Side-chain swaps in a nanobody designed against mini-ribonuclease 3

Target, mini-ribonuclease 3 from Negativicutes (possibly a single domain): MEKDLIKTLSPLVLAHVGDAYFSLYVRTRLLQVTHNITHLHDLSAKIVSAPAQAKTYHAIENFLTDDERDTFRRGRNAKSHAPRNATITEYHASTGFEALLGDLFLRKDFTRLDEICELAFKEALTWKI

Starting nanobody, numbered sequentially along the chain: QVQLVESGGGLVQAGGSLRLSCTASGRDLDILEMAWFRQAPGKEREFLATVFADGGRTYYMDSVKGRFTISRDKGKNTVYLQMDSLKPEDTAVYYCTARIIAAPFIEYWGQGTQVTVSS

In silico complex, binder last:
Amino acid sequence: MEKDLIKTLSPLVLAHVGDAYFSLYVRTRLLQVTHNITHLHDLSAKIVSAPAQAKTYHAIENFLTDDERDTFRRGRNAKSHAPRNATITEYHASTGFEALLGDLFLRKDFTRLDEICELAFKEALTWKI
Amino acid sequence: QVQLVESGGGLVQAGGSLRLSCTASGRDLDILEMAWFRQAPGKEREFLATVFADGGRTYYMDSVKGRFTISRDKGKNTVYLQMDSLKPEDTAVYYCTARIIAAPFIEYWGQGTQVTVSS
Repeated sequence: MEKDLIKTLSPLVLAHVGDAYFSLYVRTRLLQVTHNITHLHDLSAKIVSAPAQAKTYHAIENFLTDDERDTFRRGRNAKSHAPRNATITEYHASTGFEALLGDLFLRKDFTRLDEICELAFKEALTWKI
Repeated sequence: QVQLVESGGGLVQAGGSLRLSCTASGRDLDILEMAWFRQAPGKEREFLATVFADGGRTYYMDSVKGRFTISRDKGKNTVYLQMDSLKPEDTAVYYCTARIIAAPFIEYWGQGTQVTVSS
């Protein structure tokens, strides 16, 4: 996708893309943890949840660049309504995290995207219990 | 395929230091993301630190930040974990892992090396 077009996308659209990407990443990575479909569903749901994404972002944010943290803030500050199962703060942070991932994906910065997703996965896997 | 051989484990007194080594074969460190994990008896595996293939950027979990240092020597195709200020709770089997950046969903594991920290 052209960089100029990506700049015109709302942070919520970026987060929509990032949500799908992170879900796929986590499900794929979990295949080395378990082949049991119930366990895959349960672990992936925990890792991709808004509370988990919020915790993960704050754990890794110092690894990020200023530009990447700016993209997170655009997503976090976007107007939206929190779902029932997360605090408004957690949901906004998860939207910010997903907007960052969506932006990297659309820019085709796959090396950086993989680095961030892998750290997020390893952090979240450590805290799943 | 990637093969990983860890060495450098052993018995050390609390407050002491130890350096673990992990030599990779089959692929160069230029395309490998390397990490260290540990597993204490009766506990789940714990991620400790990563060094990324591009640029050699590093990341540390809070539990070891400031005490452990991950580094690499591309000439020897080897990754190190320098462990300082060791505590009895650092006692575990330590594992080196690798992921090929072109195929990031597969993680290769060494057989592990025992580290025992006595009080």

The site was largely helical. Target Ile60, Phe63 and Leu119 formed a hydrophobic patch beside the acidic Asp114, Glu115, Glu118 and Glu123, with basic Arg29, Arg112, Lys122 and Lys128 nearby. All structures and outcomes here are model predictions, untested by experiment. Each round altered the best design so far, called the parent, and swapped residues always belong to the binder.

Round 1 put asparagine in place of Arg57 and phenylalanine in place of Thr58, both in CDR2. The arginine had formed a salt bridge with target Glu115, close to target Arg112, while the threonine only grazed target Phe63. The pair seemed to hurt predicted binding severely. No reliable pose emerged. Short, neutral asparagine could not have kept the salt bridge, although the added bulk at 58 may also have mattered.

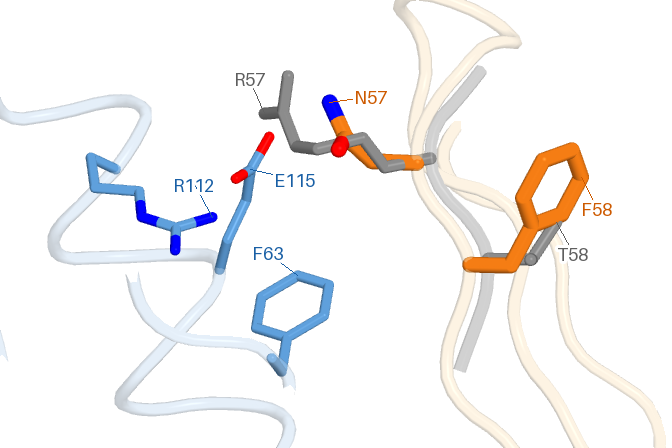
Asn57 and Phe58 overlaid on the parent pose near Phe63, Arg112 and Glu115, with old side chains gray, new ones orange and target residues blue. Here and below, any dashes link polar atoms that lie close in one sampled model; the text follows the consensus of the predictions, so the two can differ.

Round 2 placed isoleucine at Pro104 and leucine at Phe105 in CDR3. The proline had no stable contact, and the phenylalanine rested on target Thr28. The predicted effect on binding was unfavorable. Ile104 lay against target Tyr25 and Thr28, Leu105 still met Thr28, and binder Asp54 now sat near the like-charged target Glu115. The extra packing may not have repaid the loss of a rigid proline or an aromatic ring.

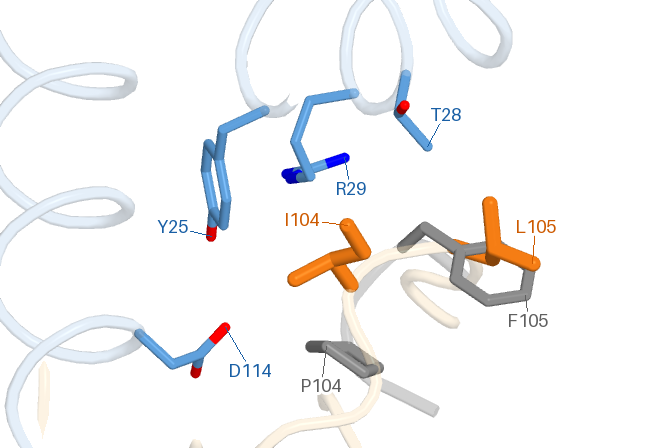
Ile104 and Leu105 with target Tyr25, Thr28, Arg29 and Asp114.

Round 3 introduced phenylalanine in place of Glu33 in CDR1 and isoleucine in place of Arg57. Glu33 had paired with target Lys122, despite lying near target Asp114 and Glu118, and Arg57 with Glu115. The variant was predicted to be much looser than the parent. It could not be placed with confidence, plausibly because hydrophobic groups now faced charges that had lost their partners.

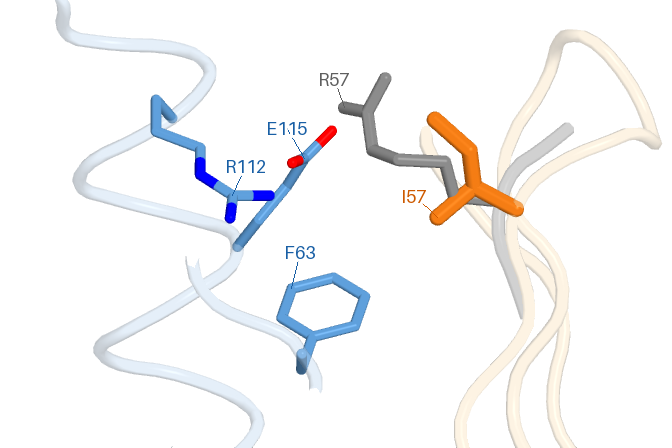
Ile57 superimposed on the parent pose beside target Phe63, Arg112 and Glu115.

In round 4, phenylalanine replaced both Tyr59 in CDR2 and Arg99 in CDR3. The tyrosine had packed against target Ile60, Phe63, Leu119 and Glu123, hydrogen bonding to Glu123 and the backbone of Ala59. The arginine had bridged target Asp114 and Glu118. The combination was computed to be highly detrimental, and its pose was uncertain. Position 59 kept its ring and lost only a hydroxyl, so removing the positive charge at 99 seemed the larger disturbance.

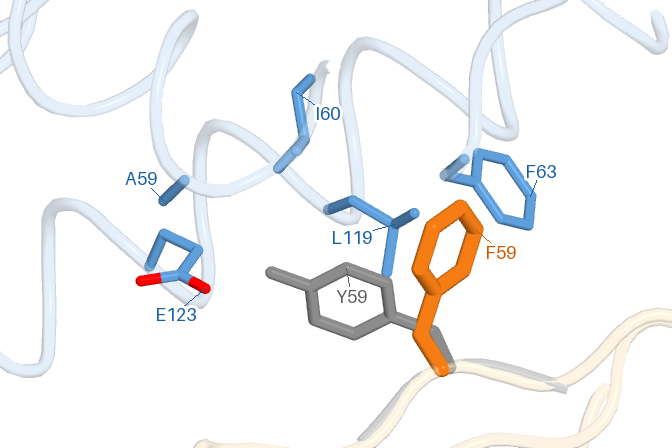
Phe59 overlaid on the parent pose with target Ala59, Ile60, Phe63, Leu119 and Glu123.

Round 5 put serine in place of Phe52 in CDR2 and arginine in place of Tyr59. Phe52 had lain against target Phe63, Glu115 and Leu119, sharing the hydrophobic patch with the tyrosine. In the model, these swaps strongly disfavored binding. No dependable complex formed, probably because neither a small polar group nor a charged one could cover the patch as the rings had.

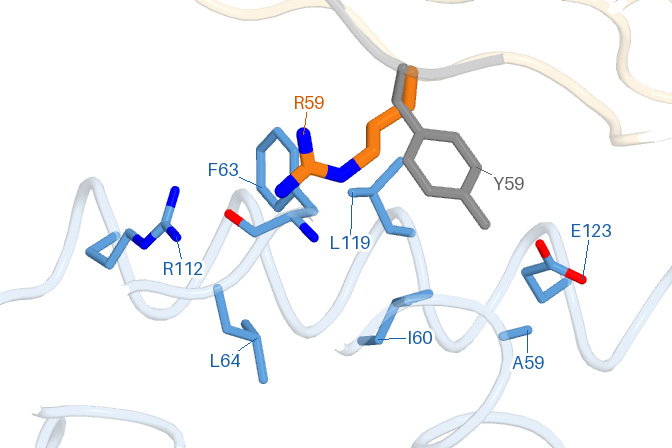
Arg59 set on the parent pose amid target residues including Ile60, Phe63, Leu119 and Glu123.

Round 6 tried glutamate in place of Tyr59, on the hydrophobic patch, and tyrosine in place of Phe105, on target Thr28. The binder was expected to bind far less tightly. Its position on the target was unresolved. Glutamate would have brought a negative charge against nonpolar residues and target Glu123, a likelier cause than the hydroxyl added at 105.

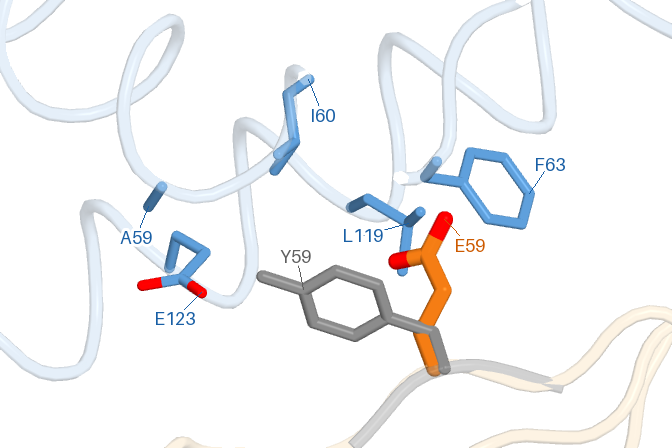
Glu59 overlaid on the parent pose with target Ala59, Ile60, Phe63, Leu119 and Glu123.

Round 7 placed lysine at Thr50 in CDR2, which had just brushed target Lys122, and tryptophan at Arg57, the partner of Glu115. The swaps appeared to do great harm to predicted binding, leaving no trustworthy pose. The new lysine may have repelled Lys122, and tryptophan had no charge to offer Glu115.

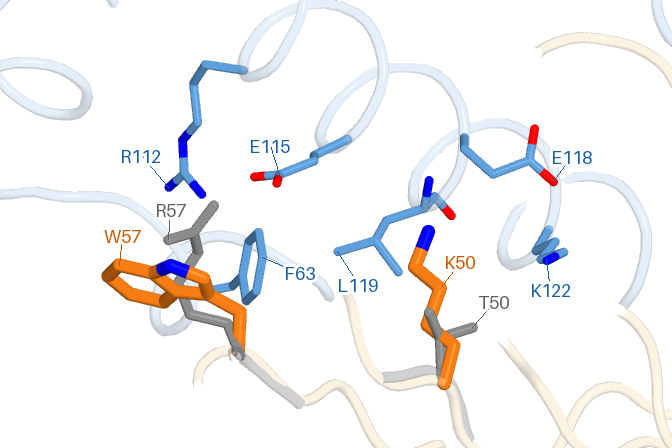
Lys50 and Trp57 on the parent pose near target Phe63, Glu115, Glu118 and Lys122.

Round 8 put methionine in place of Ala35 in CDR1 and alanine in place of Pro104. Ala35 had been in marginal contact with target Lys122, and Pro104 had no lasting partner. The computed effect was highly unfavorable. Met35 still only skimmed Lys122 and Ala104 met target Tyr25, but binder Glu33 lost its salt bridge to Lys122 and binder Phe47 left target Leu119. Crowding by methionine or a looser CDR3 could have shifted these contacts.

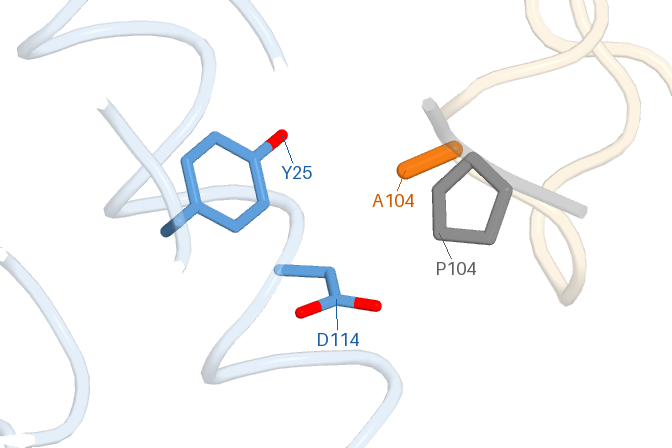
Ala104 with target Tyr25 and Asp114.

Round 9 introduced isoleucine in place of Arg99 and aspartate in place of Glu107, also in CDR3. Arg99 had engaged target Asp114 and Glu118, while Glu107 had formed salt bridges with target Arg29 and Lys122 and a backbone hydrogen bond with Gln32. Predicted binding was much looser than the parent's, with no credible pose. Isoleucine left the acids unpaired, and aspartate, though still negative, may have been too short to span both basic residues.

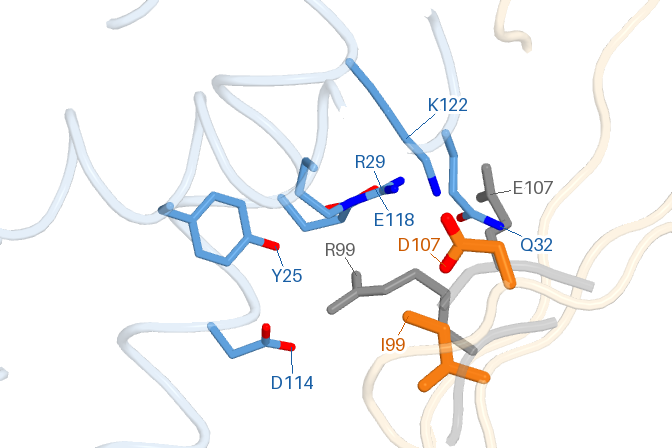
Ile99 and Asp107 overlaid on the parent pose near target Arg29, Asp114, Glu118 and Lys122.

In round 10, histidine replaced Arg99 and glutamine replaced Glu107, the same residues that had paired with the target's acids and bases. For modelled binding, this was severely detrimental. The complex was poorly defined. Both replacements were polar, but glutamine is neutral and histidine mostly so, suggesting that polarity alone could not sustain this network.

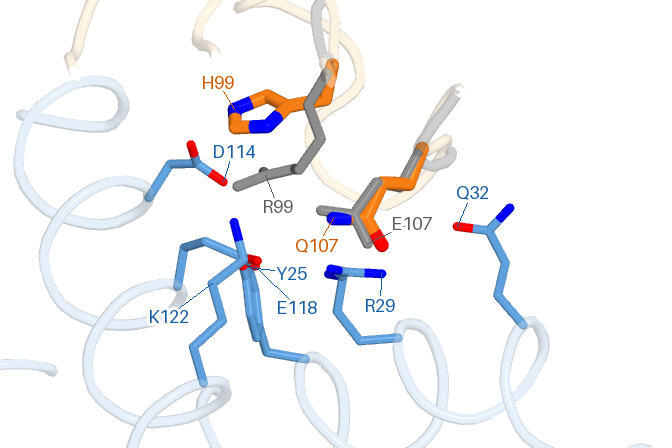
His99 and Gln107 on the parent pose near target Arg29, Asp114, Glu118 and Lys122.

Round 11 put asparagine in place of Tyr59, which had covered target Phe63 and Leu119, and phenylalanine in place of Glu107, which had bridged Arg29 and Lys122. Applied to the parent, the pair heavily disfavored predicted binding. No firm pose was found. A small polar group on the hydrophobic patch and a ring among charges could each have been responsible.

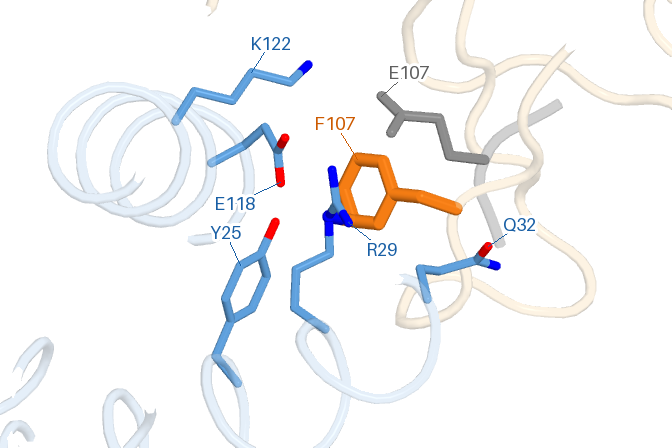
Phe107 with target Tyr25, Arg29, Gln32, Glu118 and Lys122.

Round 12 placed methionine at Phe52, which had touched target Phe63, Glu115 and Leu119, and arginine at Phe105, which had touched Thr28. The variant was expected to bind less tightly. Met52 kept Phe63 and Glu115 but lost Leu119. Arg105 hydrogen bonded to target Tyr21 and Thr28 and lay along Tyr25 and Arg29. These gains were apparently outweighed, perhaps by poorer coverage of the patch or by the positive charge beside Arg29.

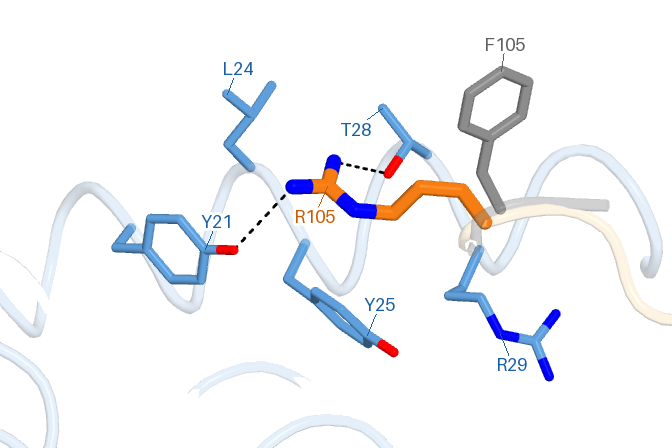
Arg105 with target Tyr21, Leu24, Tyr25, Thr28 and Arg29.

Round 13 combined methionine in place of Ala35, at the edge of target Lys122, with threonine in place of Tyr59 on the hydrophobic patch. The change seemed very damaging to predicted binding, and the pose was unreliable. Threonine was probably too small to replace the ring, but methionine at 35 had also accompanied the large loss in round 8.

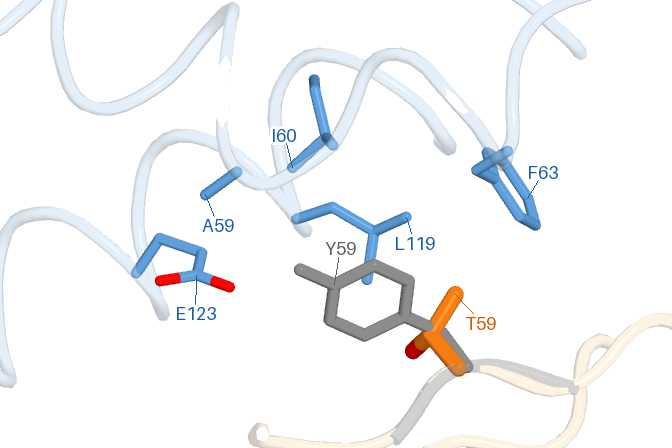
Thr59 overlaid on the parent pose with target Ala59, Ile60, Phe63, Leu119 and Glu123.

Round 14 put proline in place of Asp54 in CDR2 and phenylalanine in place of Tyr59. The aspartate had lightly touched target Thr111 and Glu115, and the tyrosine had both packed and hydrogen bonded at the patch. The predicted effect was favorable, and this variant became the parent. Pro54 settled against Thr111, Phe59 kept the ring's packing without the hydrogen bonds, and binder Arg57 gained contact with target Phe63. Proline may have helped by stiffening the loop and removing an acid near Glu115. The tolerance of Phe59 here also pointed to the swap at 99 as the main problem in round 4.

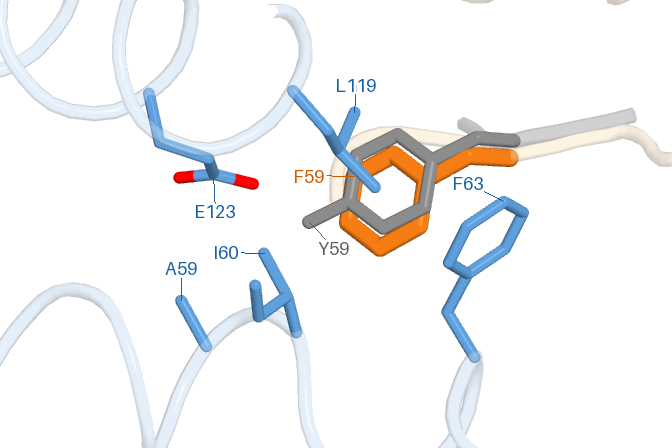
Phe59 with target Ala59, Ile60, Phe63, Leu119 and Glu123.

Round 15 introduced lysine in place of Leu32 in CDR1, which had no persistent contact, and tyrosine in place of Phe59, which had packed on the patch. The variant was predicted to be tighter than the parent and was carried forward, retaining Pro54. Lys32 formed a salt bridge with target Asp114, and Tyr59 recovered its hydrogen bonds to target Ala59 and Glu123. Binder Phe47 and Phe105 lost contact with target Leu119 and Tyr25, respectively. Either the added charge pair or the restored hydroxyl could have supplied the gain.

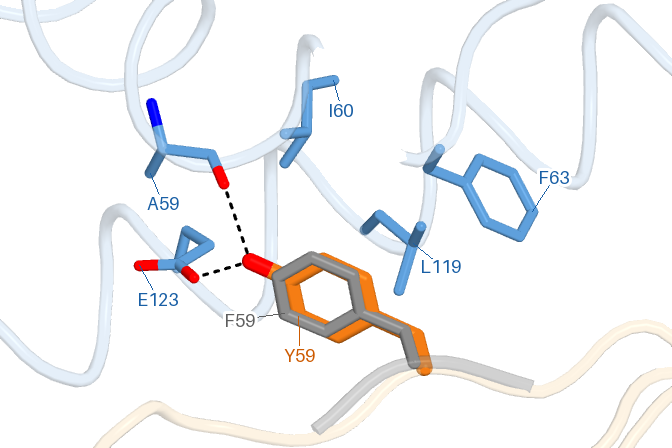
Tyr59 with target Ala59, Ile60, Phe63, Leu119 and Glu123.

In round 16, proline replaced Glu33, the partner of target Lys122, and tyrosine replaced Arg57, which had paired with Glu115 and leaned on Phe63. The pair was computed to be strongly detrimental to binding. Pro33 made no stable contact, and Tyr57 kept only the packing on Phe63. New contacts from binder Phe47 to target Thr126 and from binder Ile106 to target Gln32 apparently could not offset the lost salt bridges.

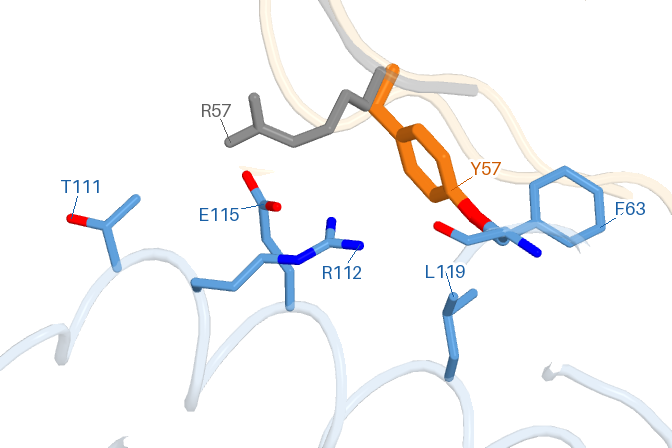
Tyr57 with target Phe63, Thr111, Arg112, Glu115 and Leu119.

Round 17 put asparagine in place of Asp30 in CDR1, which had no regular target contact, and proline in place of Lys32, the partner of target Asp114. The swaps were roughly neutral for predicted binding, and the parent was kept. Neither new residue engaged the target consistently. The Lys32 salt bridge therefore looked dispensable, hinting that the tyrosine had mattered more in round 15.

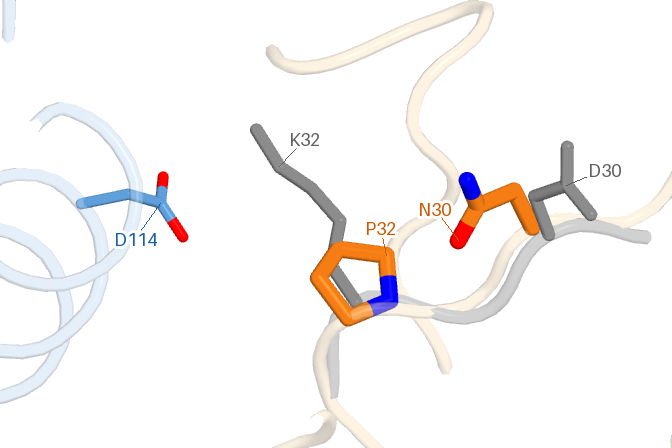
Asn30 and Pro32 with target Asp114.

The best design overall came from round 15. It differed from the start only by Lys32 and Pro54, had a confidently modelled interface and was predicted to bind far better.

Final nanobody: QVQLVESGGGLVQAGGSLRLSCTASGRDLDIKEMAWFRQAPGKEREFLATVFAPGGRTYYMDSVKGRFTISRDKGKNTVYLQMDSLKPEDTAVYYCTARIIAAPFIEYWGQGTQVTVSS

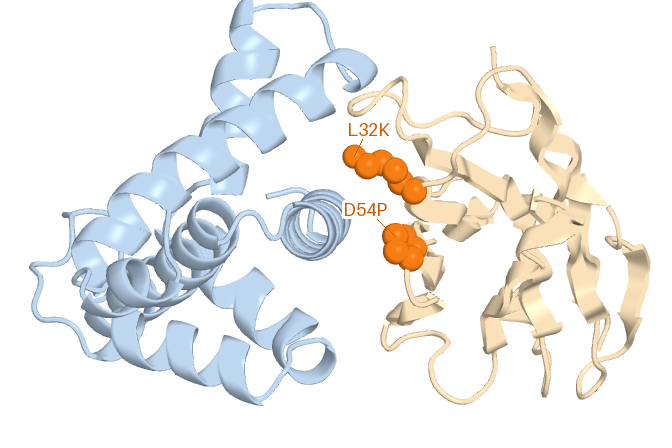
The final complex, with the target pale blue, the binder pale orange and side chains that differ from the start as orange spheres.

Taken together, the predictions favored aromatic rings at binder positions 52 and 59 over the target's Phe63 and Leu119, with tyrosine at 59 probably best because it also bonded to Ala59 and Glu123. Around this core they favored long, complementary charges: Arg57 for target Glu115, Arg99 for Asp114 and Glu118, Glu33 for Lys122, and Glu107 for Arg29 and Lys122. Proline suited position 54 beside target Thr111, lysine at 32 appeared optional, and nothing tried improved on Pro104 and Phe105 near target Thr28. They disfavored small or charged residues on the hydrophobic patch, neutralizing the main salt bridges, and larger side chains at 35 or 50 near Lys122. Because every round paired two swaps, these preferences for individual positions remained inferences.